# Covering a Proline-Rich Loop and a Helical Groove on a Four Helix Bundle Protein

The surface covered here has two characters. One part is a loop near the target's N-terminus, rich in proline and mostly nonpolar. The other is a pair of helices whose exposed faces mix small and greasy side chains with a few polar and charged ones. The target is a four helix bundle protein from the Parcubacteria group, and the binder is a 74-residue minibinder. Every structure and every verdict on binding below came from computer modelling; nothing was measured at the bench.

Target sequence: MNTNQEVTPPPKLSGIASKLLTIYVEWQQYIHGLPKTLRHSLGIGIDKLFADIIGLTAEAQFSPKEMRIIPVSQAIIKNDTLKFMLYVLFELKGINSKKFLSLSIKIEEVGRMLYGWKNQCPKIPIPKPAVAIETKPH

Starting binder sequence: MTPIERFFEEAEEYYRQLLRALAETPEGEEIARELRRRWRGLEARRGRATFSDVGAFFLTVARRQLELRELRRR

This is the structural model for those sequences.
């Protein structure tokens, strides 16, 4: 293995998941400097958001093409929440403006990539009262 | 086959290789032992494991590799 694989888990993860892991590594450098109260509140929440978004991109990757729009759309929502939570951390002075901007710019790039992925997904048929309801329990 | 089951089928070989490489040094061996336990725990629960659990595992791997890399730079 070479240095490019030291932080990326296998296999063939999307470029989006790989970029999120890179952003997470930067975030981990900042979390060490947080006061304990912020680390145990916002820090834990931000960690969970990273896990959720990366998990959703993996879910989309391993889903049938016709079902991918669901986890991709959920990832978009969580990615926006992540940016907002980092803004809150900045407002509470947990990170300075330079650190916030560095993370926020890359998270916005992830957001554009997720929207691009969503636009490539086949749309879920609009549910019909009789048929779509019968298929939903599974 | 469910998406999580497909993930486990395709990921196992790569995680074995990663863990084997980490185990080549004493400090990496301790990390590899932890990650192996977590991976086996996920695998044992594959019918109930979620992709959020998978994401958390990926973050743990990344965090441990970063810690090892920082140790080597000092």
């Amino acid at each position: 293995m070479n240095t490019n694989q030291e932080v990326t888990p296998p296999p063939k993860l999307s470029g989006i998941a790989s970029k999120l892991l890179t952003i997470y590594v930067e975030w981990q450098q900042y979390i060490h400097g947080l006061p304990k109260t912020l680390r145990h509140s916002l820090g834990i929440g931000i960690d969970k958001l990273f896990a959720d978004i990366i998990g959703l991109t993996a879910e989309a990757q391993f889903s049938p093409k016709e079902m991918r729009i669901i986890p991709v759309s959920q990832a978009i929502i969580k990615n926006d929440t992540l940016k907002f939570m980092l803004y809150v951390l900045f407002e509470l002075k947990g990170i300075n403006s330079k650190k916030f901007l560095s993370l926020s710019i890359k998270i916005e790039e992830v957001g554009r990539m997720l929207y691009g992925w969503k636009n490539q997904c086949p749309k879920i048929p609009i549910p019909k009262p009789a048929v779509a309801i019968e298929t939903k329990p599974h | 086959m469910t998406p999580i089951e497909r993930f486990f089928e395709e990921a196992e070989e790569y995680y074995r290789q990663l863990l084997r490489a980490l185990a080549e040094t004493p400090e990496g061996e301790e990390i590899a032992r932890e990650l192996r336990r977590r991976w086996r725990g996920l695998e044992a629960r594959r019918g109930r494991a979620t992709f959020s659990d998978v994401g958390a595992f990926f973050l743990t791997v990344a965090r441990r590799q970063l810690e090892l890399r920082e140790l080597r730079r000092r």

The starting binder used its helices 1 and 3. From helix 1, P3, R6, F7 and E10 gathered around target F62, while Y14 and Y15 lay against target P10 and P11. From helix 3, F51 sat over target G55, A58 and E59; F58 met L13 and I54; L59 met Y24, F50 and A51. S52, R63 and Q65 added hydrogen bonds to D52, Y24 and the backbone of V7, and L66 touched V25. Each round below altered the parent, meaning the best design so far.

## Round 1: F51M/Q65E

F51 covered target G55, A58 and E59, and Q65 hydrogen-bonded to the backbone of V7. The double change was computed to be strongly unfavorable, so the parent stayed. M51 kept all three of its neighbors, but E65 found no lasting partner, and P3 lost F62 and S63 as the binder shifted. The lost hydrogen bond may have contributed; the contacts at 51 do not explain the drop.

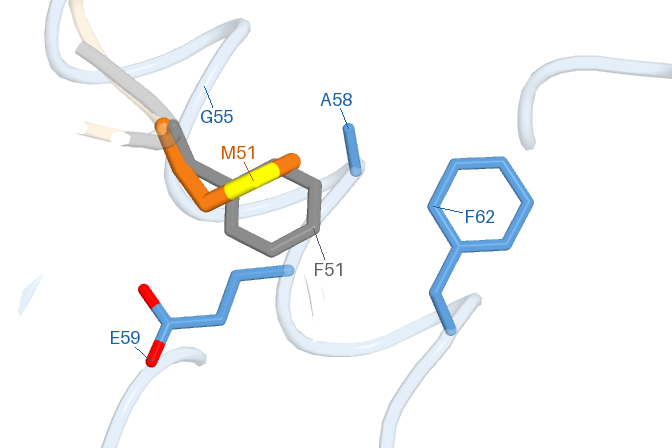
F51M beside target G55, A58, E59 and F62, with the old side chain gray, the new one orange and the target blue. In every panel, a dashed line is a polar contact in that particular model; a bond that most other predictions lack is treated as absent in the text.

## Round 2: F51Y/R63K/Q65I

Besides F51 and Q65, this round altered R63, which hydrogen-bonded to target Y24 and lay against Y24 and Q28. The result is expected to be a weaker binder, and the parent was kept. Y51 lost A58, K63 swapped Y24 for a hydrogen bond to Q28, and I65 touched nothing steadily. F7 gained A58 and E10 gained K12, while F58 lost I54. Losing polar partners at 63 and 65 may have outweighed those gains, but the changes cannot be separated.

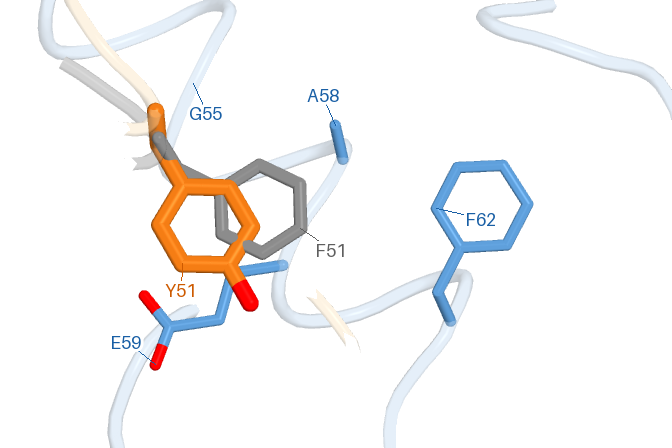
F51Y beside target G55, A58, E59 and F62.

## Round 3: F7I/F51Y/L59F

F7 met target F62, F51 its usual three residues, and L59 the Y24, F50 and A51 cluster. Together the changes were computed to be strongly unfavorable; the parent held. The model gave no dependable placement, so no new contacts can be read. A bulkier ring at 59 might have crowded its surroundings, though either companion could be at fault.

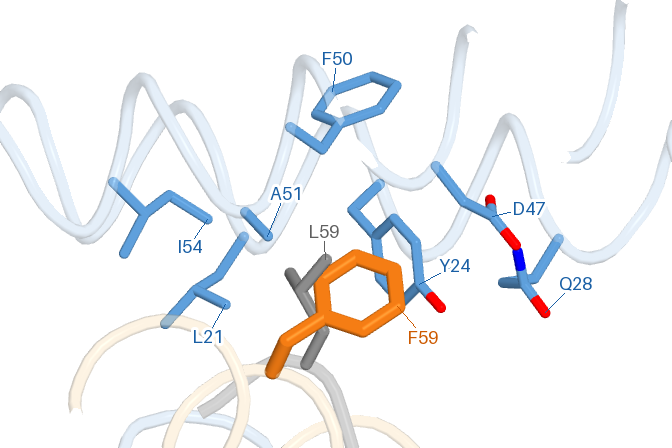
L59F laid onto the parent's pose, with target L21, Y24, Q28, D47, F50, A51 and I54.

## Round 4: Y15M/F51I

Y15 rested on target P10, and F51 on G55, A58 and E59. With both replaced, a much weaker binder is expected, and the parent remained in place. Again the predicted placement was too uncertain to interpret. Both changes removed an aromatic ring, which may have cost nonpolar contact, but neither was tested alone.

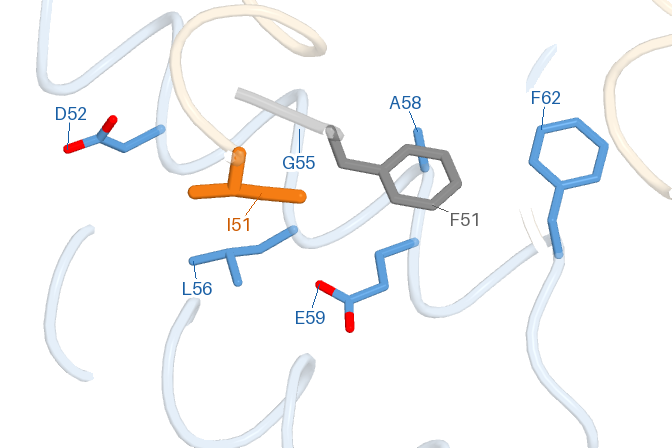
F51I near target D52, G55, L56, A58, E59 and F62.

## Round 5: Y14L/F51V/L59V

Y14 lay on target P10 and P11; F51 and L59 held the helical positions already described. All three became smaller. The combination was computed to be strongly unfavorable and was not carried forward. With no reliable pose, the contacts cannot say why. Shedding nonpolar surface at three places at once is a plausible cause, with no single change to blame.

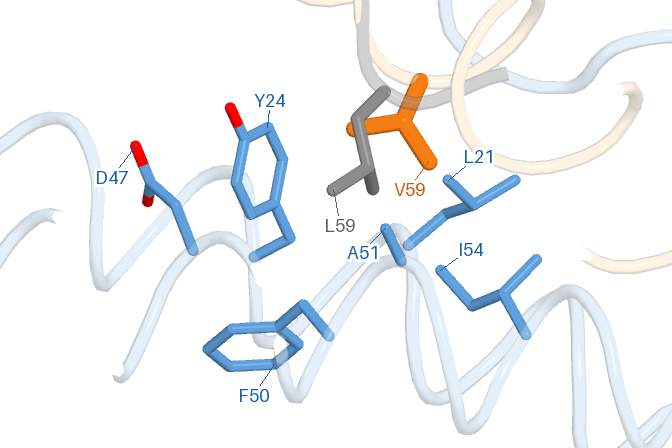
L59V laid onto the parent's pose, with target L21, Y24, D47, F50, A51 and I54.

## Round 6: A21E/A56F

A21, on helix 1, had no steady target contact. A56, on helix 3, only grazed target A51. This pair was computed to be favorable and became the new parent. F56 now lay against both K48 and A51, while E21 still touched nothing; R63 lost Q28. The added nonpolar surface at 56 is a likely contributor, though A21E came with it and its share is unknown.

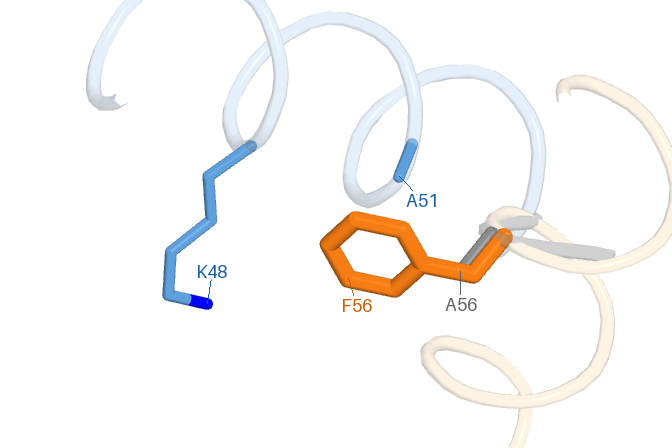
A56F beside target K48 and A51.

## Round 7: F58M

In the new parent, F58 still sat against target L13 and I54. The single change was computed to be neutral, and the parent was retained. M58 touched the same two residues. Both side chains are large and nonpolar, which probably lets either serve here.

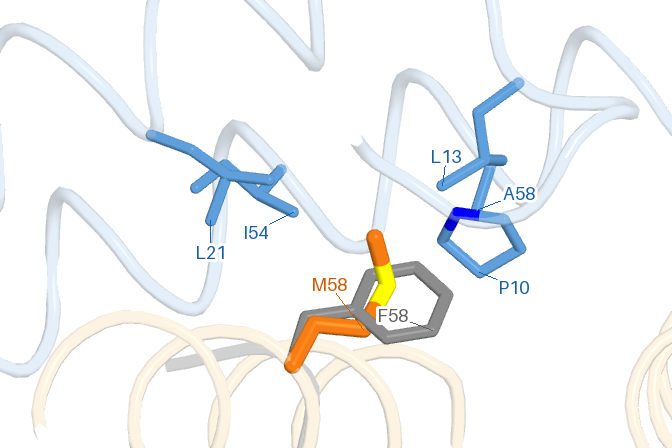
F58M near target P10, L13, L21, I54 and A58.

## Round 8: R63E

By now R63 made only glancing contact with target Y24 and Q28. Reversing its charge was expected to leave binding about level, so the parent did not change. E63 hydrogen-bonded to Y24 and lay against it. That new contact brought no predicted gain, and the contacts do not show what offset it.

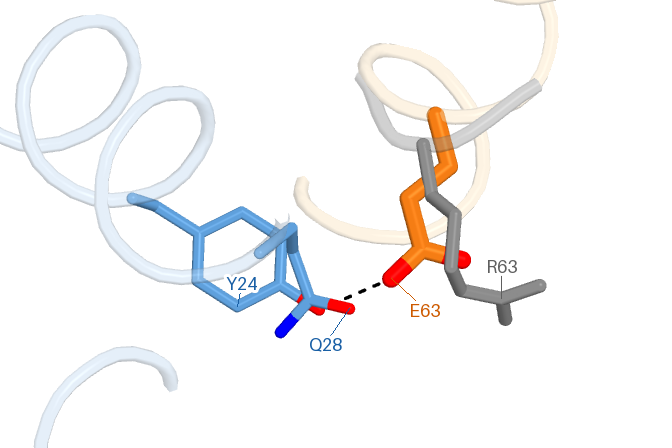
R63E beside target Y24 and Q28.

## Round 9: F56G/L59F

F56 covered target K48 and A51, and L59 now reached I54 as well as Y24, F50 and A51. The pair is expected to be a much weaker binder, and the parent was unchanged. No trustworthy pose emerged. Glycine strips away the whole side chain at 56, a likely loss of nonpolar contact, but L59F may share the blame.

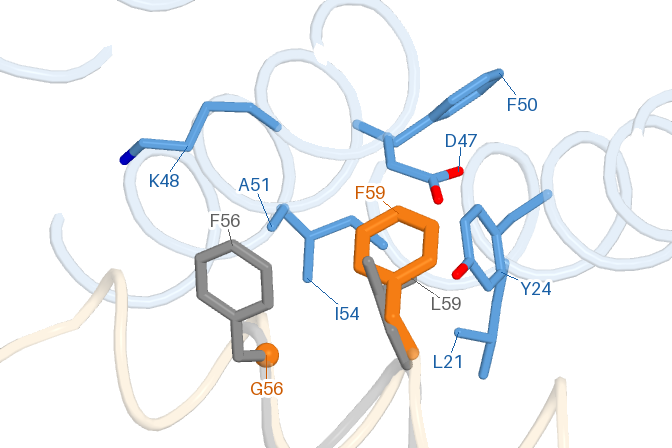
L59F and F56G near target L21, Y24, D47, K48, F50, A51 and I54.

## Round 10: Q65A

In this parent Q65 lay against the side of target V7, without its earlier hydrogen bond. Changed alone, it was computed to be favorable, and Q65A joined the parent. A65 made no steady contact, yet the binder shifted: F7 gained A58, E13 gained P11 and R63 regained Q28, while F51 lost A58, F56 lost K48 and F58 lost I54. Removing a polar group from beside nonpolar V7 may have helped.

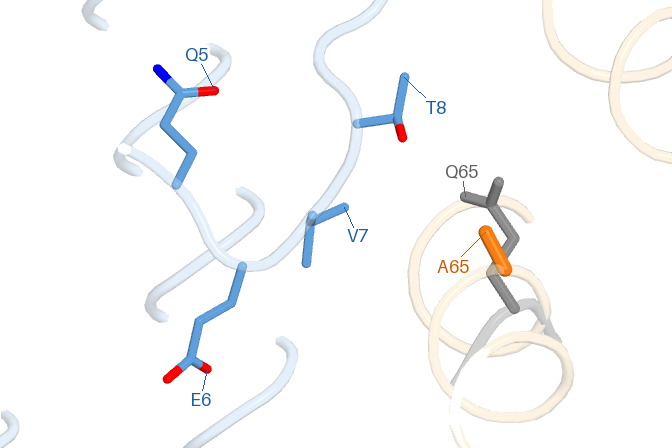
Q65A near target Q5, E6, V7 and T8.

## Round 11: R6K/F56A

R6 lay on target F62, and F56 on A51. The double change was computed to be strongly unfavorable, leaving the parent as it was. K6 kept F62, but A56 merely brushed A51. F51 gained A58 and S52 a hydrogen bond to K48, while F7 lost A58, E10 lost K12 and E13 lost P11. The lost aromatic bulk at 56 is one plausible cause, since K6 held its contact.

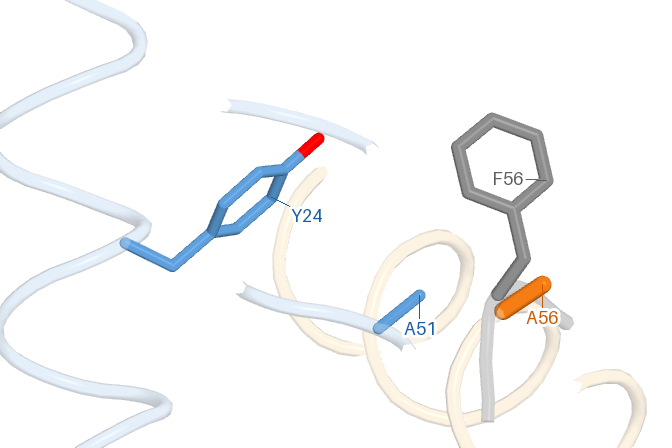
F56A beside target Y24 and A51.

## Round 12: R6Q/L59K

R6 still met target F62, and L59 still met Y24, F50, A51 and I54. A much weaker binder is expected from this pair, and the parent stood. Q6 hardly reached F62. K59 kept Y24 and A51 and formed a salt bridge with D47, but lost F50 and I54; P3, F7 and E10 also lost contacts. A charge placed among mostly nonpolar neighbors may have cost more than the salt bridge returned.

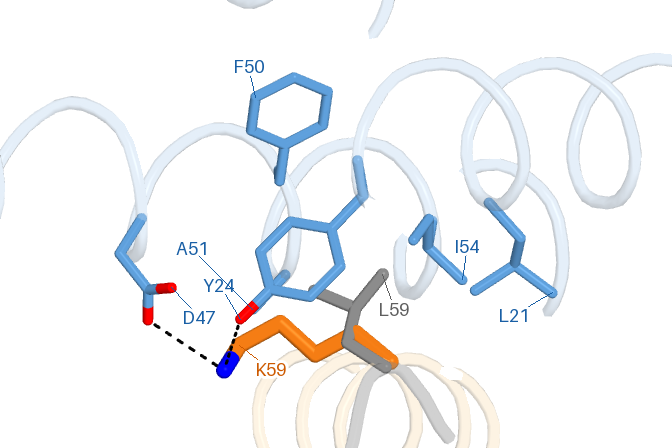
L59K near target L21, Y24, D47, F50, A51 and I54.

## Round 13: F56A

This round took F56, resting on target A51, back to the starting alanine with nothing else altered. It was computed to be strongly unfavorable, and the parent kept its phenylalanine. A56 barely met A51. F7, E10 and E13 lost A58, K12 and P11, although F51 gained A58, F58 gained I54 and R63 gained a hydrogen bond to Y24. In this parent the penalty belongs to F56A itself, probably through lost nonpolar bulk.

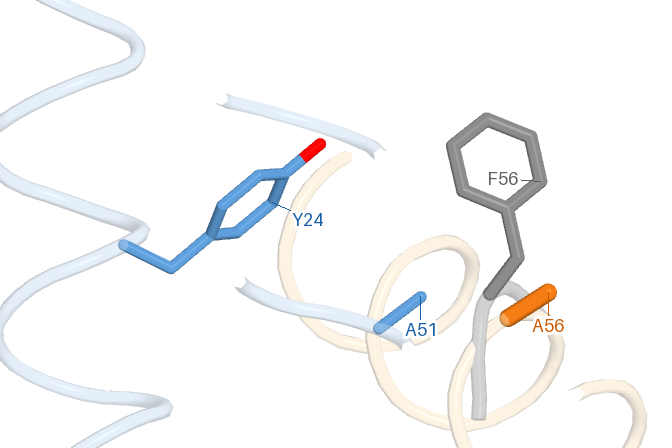
F56A, tested alone, beside target Y24 and A51.

## Round 14: F56A/F58M/R69K

F56 touched target A51, F58 touched P10 and L13, and R69 hydrogen-bonded to T8 and to the backbone of E6. The trio was computed to be unfavorable, and the parent stayed. A56 only grazed A51, M58 moved to I54, and K69 held nothing steadily. The drop was smaller than for F56A alone, so a companion may have softened it, but the contacts do not show which.

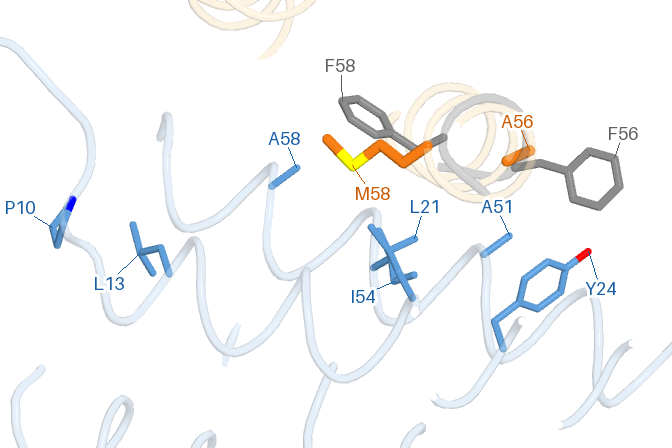
F58M and F56A near target P10, L13, L21, Y24, A51, I54 and A58.

## Round 15: I4V/Y15V/F51I

Neither I4 nor Y15 had a steady target contact in this parent; F51 lay on target G55 and E59. The three changes were computed to be strongly unfavorable and were dropped. I51 kept both residues and added L56, while V4 and V15 touched nothing. R6 traded F62 for P64, and P3 and E10 lost contacts too. Losing the aromatic ring at 51 may matter, but the gained contact does not explain the result.

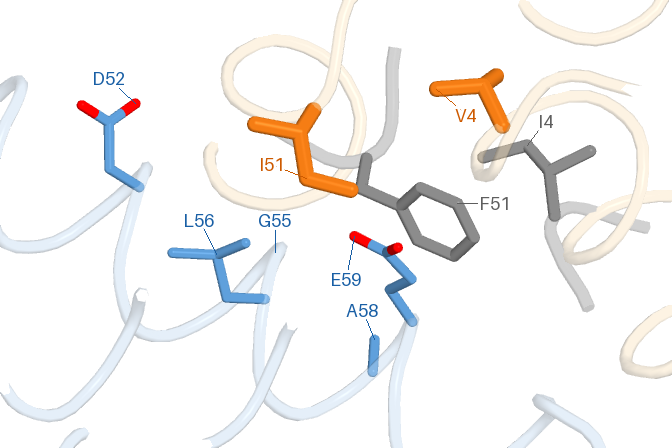
F51I and I4V near target D52, G55, L56, A58 and E59.

## Round 16: F51E

F51, over target G55 and E59, was changed alone. It is expected to be a much weaker binder, and the parent kept F51. The model offered no dependable pose. Glutamate replaces a nonpolar ring with a negative charge, and the nearby E59 is negative too, so repulsion is a reasonable inference.

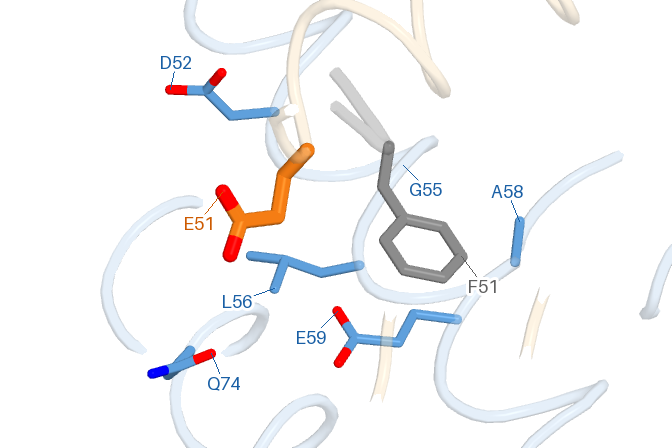
F51E near target D52, G55, L56, A58, E59 and Q74.

## Round 17: R6K/F58M/L59T

R6 met target F62, F58 met P10 and L13, and L59 met Y24, F50, A51 and I54. The trio was computed to be favorable and became the parent. K6 kept F62, M58 reached P9, L13 and I54, and T59 kept only Y24 and A51. With the shift, Y14 gained P9 and a hydrogen bond to T8, and A11 gained P10; F7, E13 and F56 lost contacts. The fuller grip on the proline loop may have helped, but credit cannot be divided among the three.

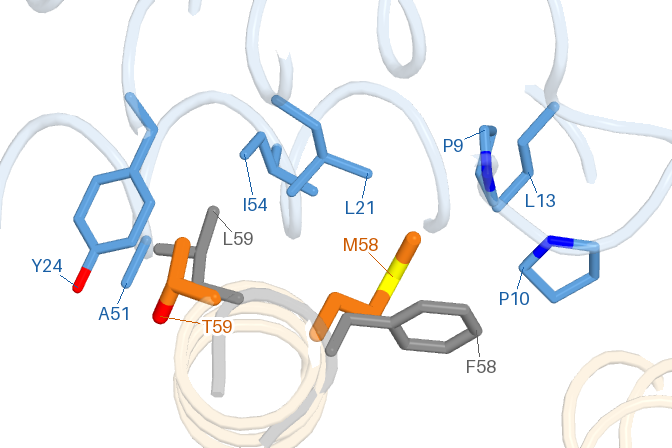
L59T and F58M near target P9, P10, L13, L21, Y24, A51 and I54.

## The final design

The round 17 design was the overall best, and is expected to be a much stronger binder than the start. It carries R6K, A21E, A56F, F58M, L59T and Q65A.

Final binder sequence: MTPIEKFFEEAEEYYRQLLRELAETPEGEEIARELRRRWRGLEARRGRATFSDVGFFMTTVARRALELRELRRR

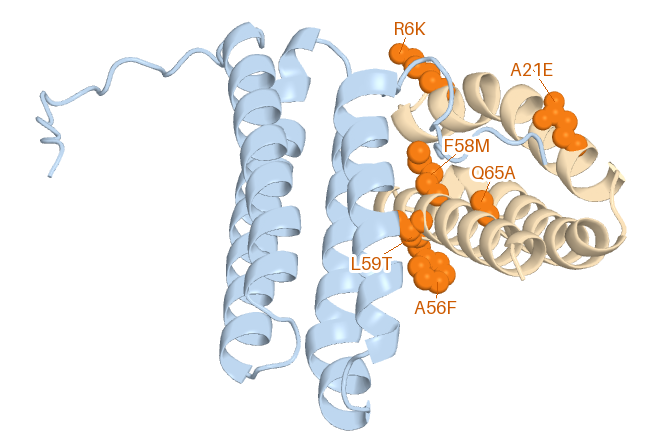
The whole final complex, target pale blue and binder pale orange, with side chains that differ from the start as orange spheres.

## What this target wants from a binder

The predictions favor an aromatic, uncharged residue at 51, over target G55, A58 and E59. Glutamate alone was strongly unfavorable; methionine, tyrosine, isoleucine and valine appeared only in losing combinations, so phenylalanine is the safest choice rather than a proven requirement.

They also favor phenylalanine at 56, where returning to alanine was costly by itself. Its contact with A51 was gone in the final model, so its benefit may be partly indirect. At 58, a large nonpolar side chain suits L13 and I54, and methionine can replace phenylalanine.

Position 59, facing Y24 and A51, is less settled. Threonine arrived in a winning trio, while phenylalanine, valine and lysine appeared only in losing groups; a charge there looks risky. At 65, alanine beat glutamine in a clean test. At 63, arginine and glutamate came out about level, so that position seems tolerant.

On helix 1, the final model keeps Y14 and Y15 on the proline loop, with P3, K6, F7 and E10 around F62. Lysine at 6 held that contact, but its own effect was never isolated. Keeping the tyrosines and F7 is prudent, since their replacements were tried only in losing combinations.